# Mutating a nanobody against a Robinsoniella pentapeptide repeat protein

Target: MQTYEEQLFETLNLESQLIENAHFIECTFSHCNFFEMKIKNCVFDRCTFRSCTCAGTDFKYTDLKNNDFHHCSLVGISWDELKTKNGITLPFTAFENCVLKYNYFVKLKLNQFSFQGNVMEECYFEDCRLEKTNFQGCQLKNTKFTKNNLAFSDFRDARDYMIDVQTNKVKNARFSYPEAVNLLTGLGIILD

Starting nanobody binder, numbered sequentially: QVQLVESGGGSVQAGGSLRLSCAASGQTSSLLFLGWFRQAPGKEREGVAALLLLTGATYYADSVKGRFTVSLDNAKNTVYLQMNSLKPEDTALYYCAATYNASSRPLSLELYSYWGQGTQVTVSA

All structures and changes in binding here are predicted, not measured.

## 1. S103→K

Q: How does the binder's CDR3 mutation S103→K look for binding?

A: Promising: predicted binding improves. S103 forms a backbone hydrogen bond with target E10, whereas K103 only grazes that residue. Binder T55 gains contact with target L18, while A102 and S104 lose packing against target F9 and T11. The contacts don't explain the gain, though lysine's positive charge may suit the nearby glutamate. K103 is kept.

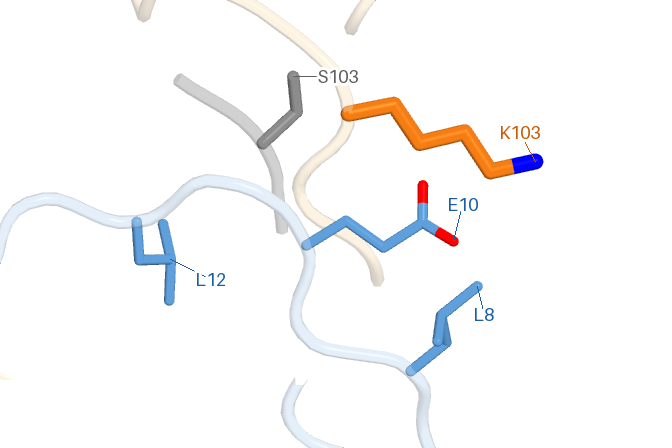
S103→K near target L8, E10 and L12, with the old side chain gray, the new one orange and target residues blue. Dashes in these pictures mark polar contacts in a single prediction; the description keeps to bonds found in a majority of the models.

## 2. L54→F

Q: Would the CDR2 variant L54→F bind the target more weakly than the running best, or more strongly?

A: Much more weakly, the prediction says. L54 rests against target Y4, I19 and F24, but the variant cannot be placed reliably. The larger ring may not fit alongside the binder's current side chains. L54 stays.

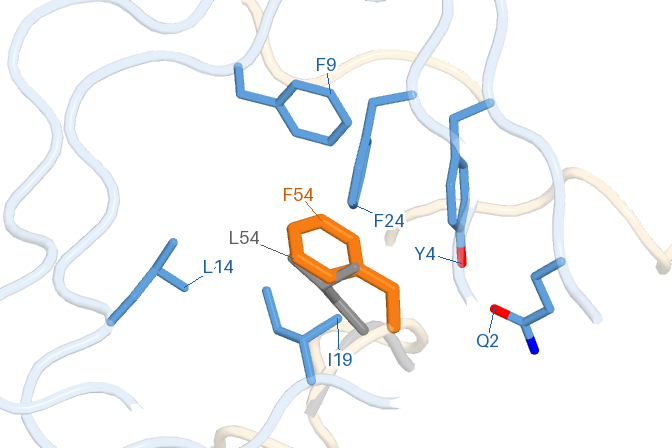
L54→F among target Y4, F9, I19 and F24.

## 3. Y59→W

Q: Does Y59→W in CDR2 render the binder less effective?

A: Yes, far less effective in the model. Y59 only brushes target Q17, and the variant has no dependable bound structure. So faint a contact doesn't explain the loss. Y59 stays.

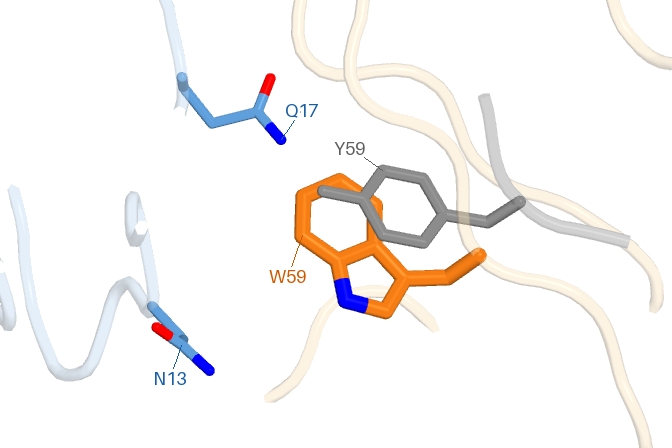
Y59→W near target N13 and Q17.

## 4. L32→V

Q: Rank the CDR1 mutation L32→V against the running best: which binds more strongly?

A: The variant is predicted to be stronger. Valine preserves leucine's contact with target F9 using a shorter side chain. Binder A102 regains F9 and K103 meets target L8, although S29 loses its hydrogen bond to target Q2 and T55 leaves target L18. Less bulk may let the loops settle better around F9. V32 is kept.

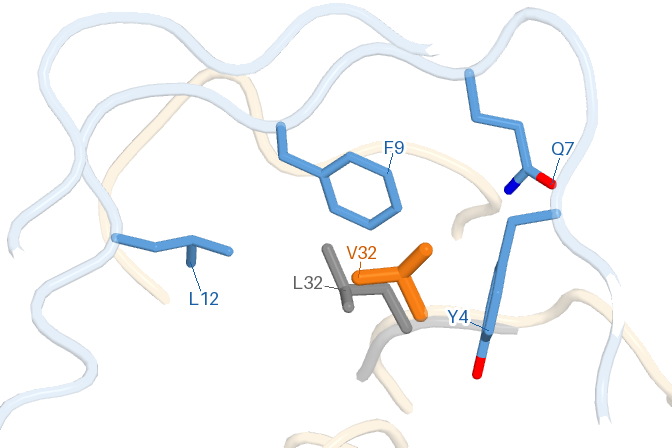
L32→V near target Y4, Q7, F9 and L12.

## 5. L52→V and L53→H

Q: If L52→V and L53→H were made in CDR2, would binding suffer?

A: Yes, predicted binding would suffer badly. L52 skims target L14 and Q17, while L53 has no consistent contact. The variant finds no convincing position on the target. These leucines may shape the loop, but neither mutation can be blamed individually. Both are dropped.

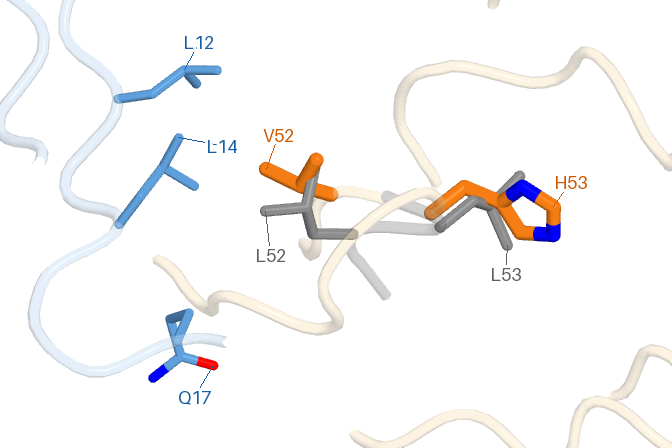
L52→V and L53→H near target L12, L14 and Q17.

## 6. F33→V and N101→G

Q: With F33→V in CDR1 and N101→G in CDR3, would the binder lose grip?

A: Yes, its modelled grip would loosen sharply. F33 leans on target L12, and N101 lies against target L8 and hydrogen-bonds to its backbone. No trustworthy complex emerges for the variant. Valine offers less hydrophobic surface and glycine has no side chain to bond with, so either could be responsible. Both are dropped.

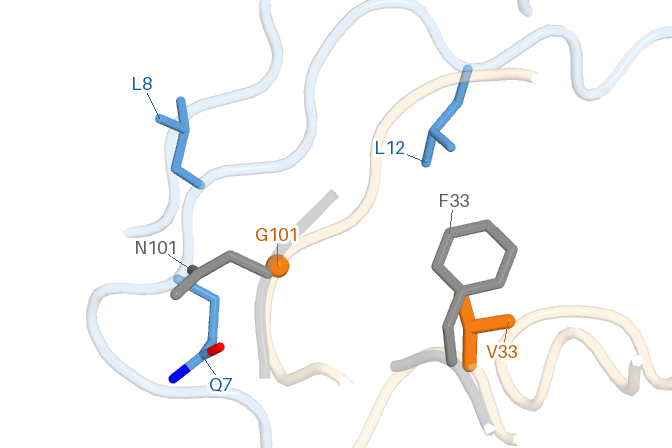
F33→V and N101→G near target Q7, L8 and L12.

## 7. L52→A

Q: How does L52→A in CDR2 look for binding?

A: Very poor; predicted binding deteriorates steeply. L52 makes only glancing contact with target L14 and Q17, yet the alanine variant cannot be placed reliably. Both variants that shorten this side chain fare badly, suggesting that its bulk supports the loop. L52 stays.

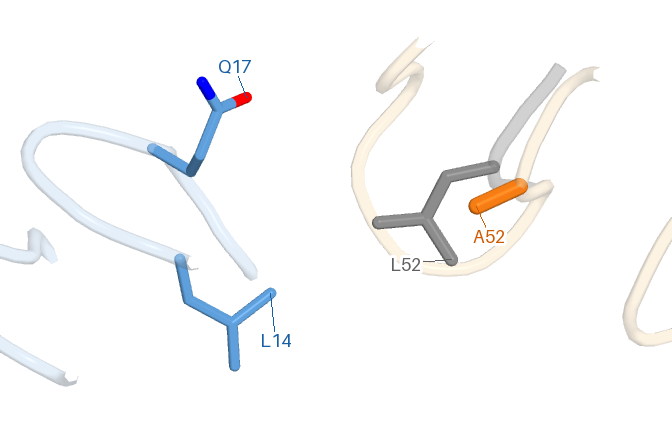
L52→A near target L14 and Q17.

## 8. L54→F

Q: Would L54→F, made on the present running best, bind more weakly or more strongly?

A: More strongly, by prediction. F54 retains leucine's contacts with target Y4, I19 and F24 and extends to F9 and L14, covering more of this hydrophobic patch. Binder S29 and L31 gain backbone hydrogen bonds to target T3 and Y4, respectively, and V32 meets Y4, while N101 loses packing against target L8.

This variant differs from variant 2 only in having V32, so the smaller residue plausibly makes room for the ring. F54 is kept.

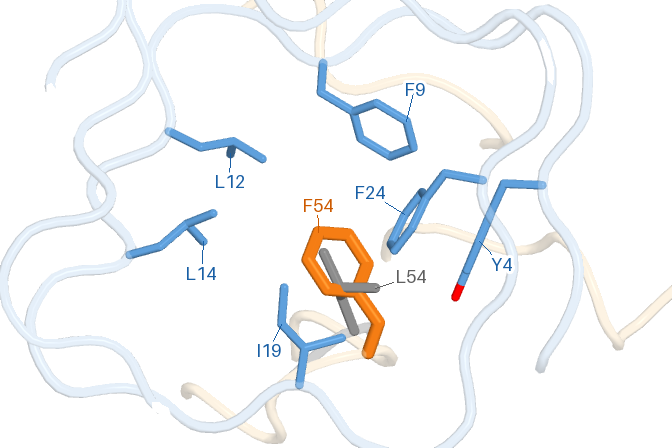
L54→F among target Y4, F9, L14, I19 and F24.

## 9. Y100→R and S104→P

Q: Do Y100→R and S104→P in CDR3 render the binder less effective?

A: No, more effective in the model. R100 keeps tyrosine's backbone hydrogen bond to target Q7. S104 has no stable partner, whereas P104 sits against target T11 and may stiffen the loop. Binder L53 and K103 gain packing against target Q2 and E10. Meanwhile, V32 leaves target F9, F33 leaves target L12, and N101 loses its bond to target L8. This comparison cannot divide the credit, and both mutations are kept.

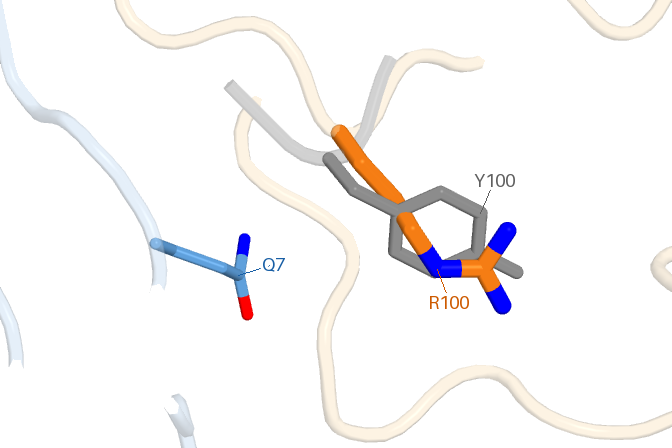
Y100→R beside target Q7.

## 10. F54→Y

Q: Rank F54→Y in CDR2 against the running best: which binds more strongly?

A: The running best, by a wide predicted margin. F54 nestles among target Y4, F9, L14, I19 and F24, while the tyrosine variant yields no credible complex. Its added hydroxyl probably crowds the patch or is buried without a hydrogen-bond partner. F54 stays.

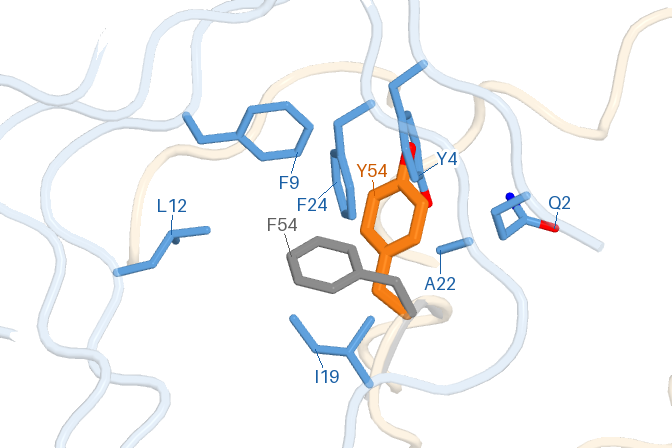
F54→Y laid onto the earlier design's pose, near target Y4, F9, I19 and F24.

## 11. F54→L

Q: If F54→L were made, would binding suffer?

A: Yes, predicted binding would suffer greatly. Leucine holds target Y4 and F24 but gives up F9, L14 and I19. Binder S29 and L31 lose backbone hydrogen bonds to target Q2, and V32 leaves Y4. With V32 in place, leucine seems too small to fill the space. F54 stays.

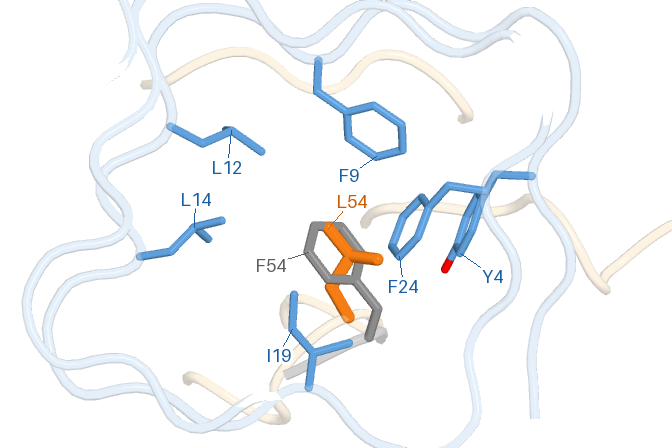
F54→L among target Y4, F9, L14, I19 and F24.

## 12. F54→M and A57→Y

Q: With F54→M and A57→Y in CDR2, would the binder lose grip?

A: Yes, its modelled grip would loosen. M54 reaches target Y4, F9, I19 and F24 but misses L14. Y57 rests against target Q17, which alanine only grazes. Binder V32 and L53 lose target Y4 and Q2, respectively. Flexible methionine may fill the patch less snugly than a ring, though its effect is not isolated. Both mutations are dropped.

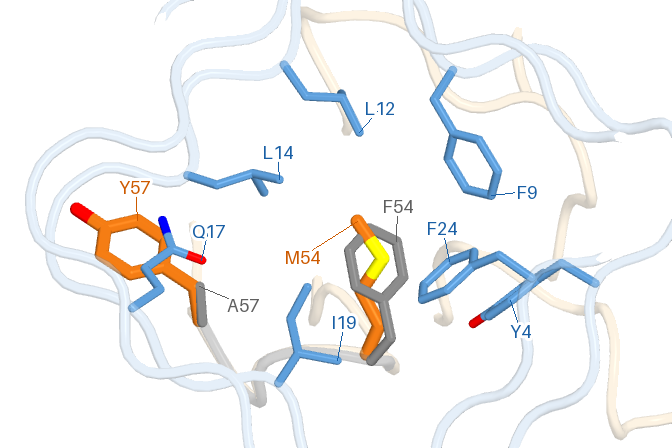
F54→M and A57→Y near target Y4, F9, L14, Q17, I19 and F24.

## 13. S30→T and A102→W

Q: How do S30→T in CDR1 and A102→W in CDR3 look for binding?

A: Poor; predicted binding deteriorates. T30 loses serine's backbone hydrogen bond to target Q7 and merely skims Q2, T3 and Y4. W102, like alanine, contacts target F9 and bonds to the E10 backbone, and it also reaches L12.

Binder F54 trades target L14 for L12 and a backbone bond with E20. T28 gains a bond to target Q2, but T55 loses both its bond and its packing with target Q17. The added bulk of either mutation may shift the binder. Both are dropped.

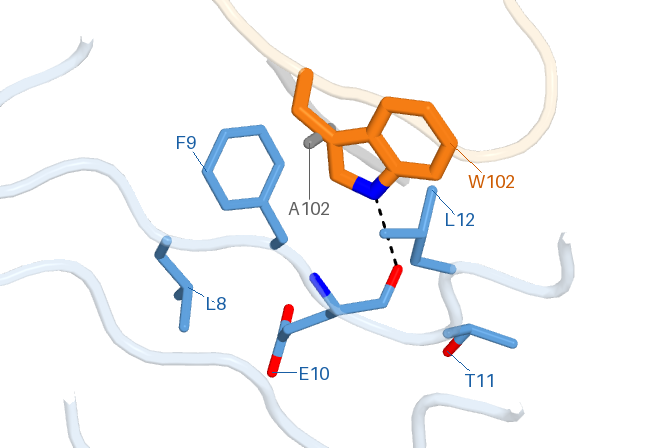
A102→W near target F9, E10 and L12.

## 14. L31→V and R100→S

Q: Would the variant with L31→V in CDR1 and R100→S in CDR3 bind more weakly or more strongly?

A: Far more weakly, the prediction says. L31 makes backbone hydrogen bonds to target Q2 and Y4, as R100 does to Q7. The variant cannot be positioned with confidence. Smaller residues could still form such bonds, so the contacts don't explain the loss or single out either mutation. Both are dropped.

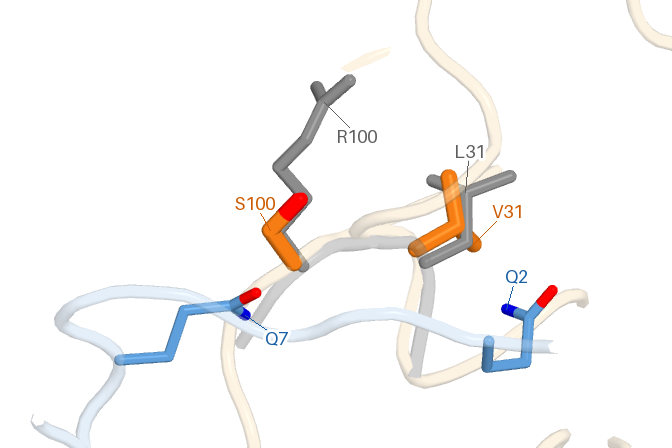
L31→V and R100→S near target Q2 and Q7.

## 15. P104→S

Q: Does P104→S in CDR3 render the binder less effective?

A: Yes, less effective in the model. Proline's contact with target T11 gives way to serine's faint brush with E10, T11 and L12, although binder A102 gains L12. This reversal isolates proline's contribution to variant 9, which probably comes from packing or loop rigidity. P104 stays.

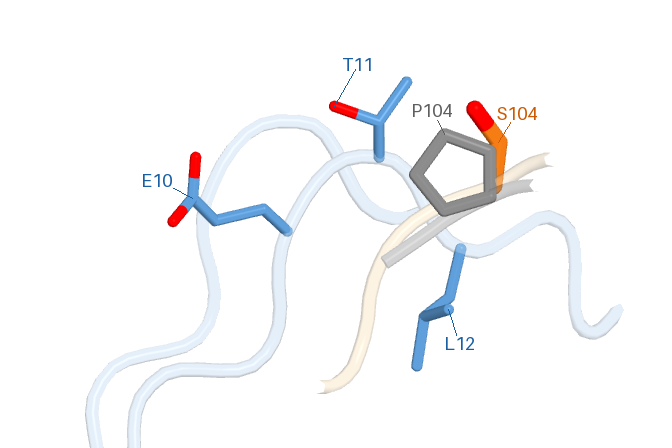
P104→S near target E10, T11 and L12.

## What this target wants

The overall best is variant 9, carrying L32→V, L54→F, Y100→R, S103→K and S104→P. It is predicted to bind far better than the start, with a confidently modelled interface.

Final sequence: QVQLVESGGGSVQAGGSLRLSCAASGQTSSLVFLGWFRQAPGKEREGVAALLLFTGATYYADSVKGRFTVSLDNAKNTVYLQMNSLKPEDTALYYCAATRNAKPRPLSLELYSYWGQGTQVTVSA

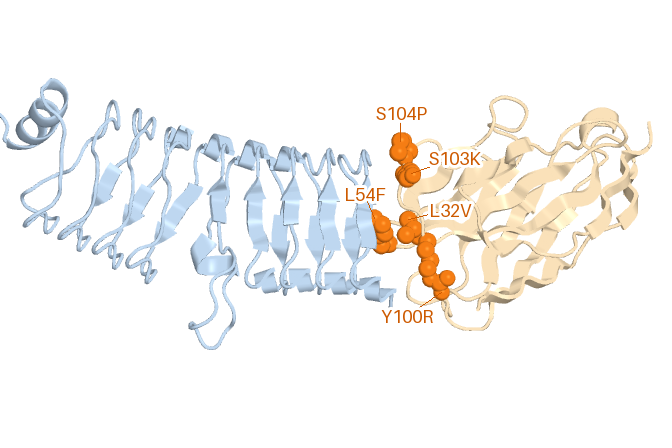
The final complex, with the target pale blue, the binder pale orange and side chains that differ from the start as orange spheres.

The predictions favor phenylalanine at binder position 54, filling the hydrophobic patch of target Y4, F9, L14, I19 and F24, provided the smaller valine occupies binder position 32. Nearby, binder T55 supplies a small polar side chain for target Q17. Binder S29, S30, L31 and R100 make backbone hydrogen bonds to target Q2, T3, Y4 and Q7, though arginine's own benefit is untested. In CDR3, the predictions favor keeping A102 against target F9 and the E10 backbone, with lysine at 103 beside E10 and proline at 104 against T11.

They disfavor tyrosine at binder position 54, leucine there once V32 is present, alanine at 52, tryptophan at 59 and a return to serine at 104. Shrinking binder residues 31, 33, 100 or 101, or enlarging 30, 57 or 102, also looks risky, but that evidence comes only from paired mutations.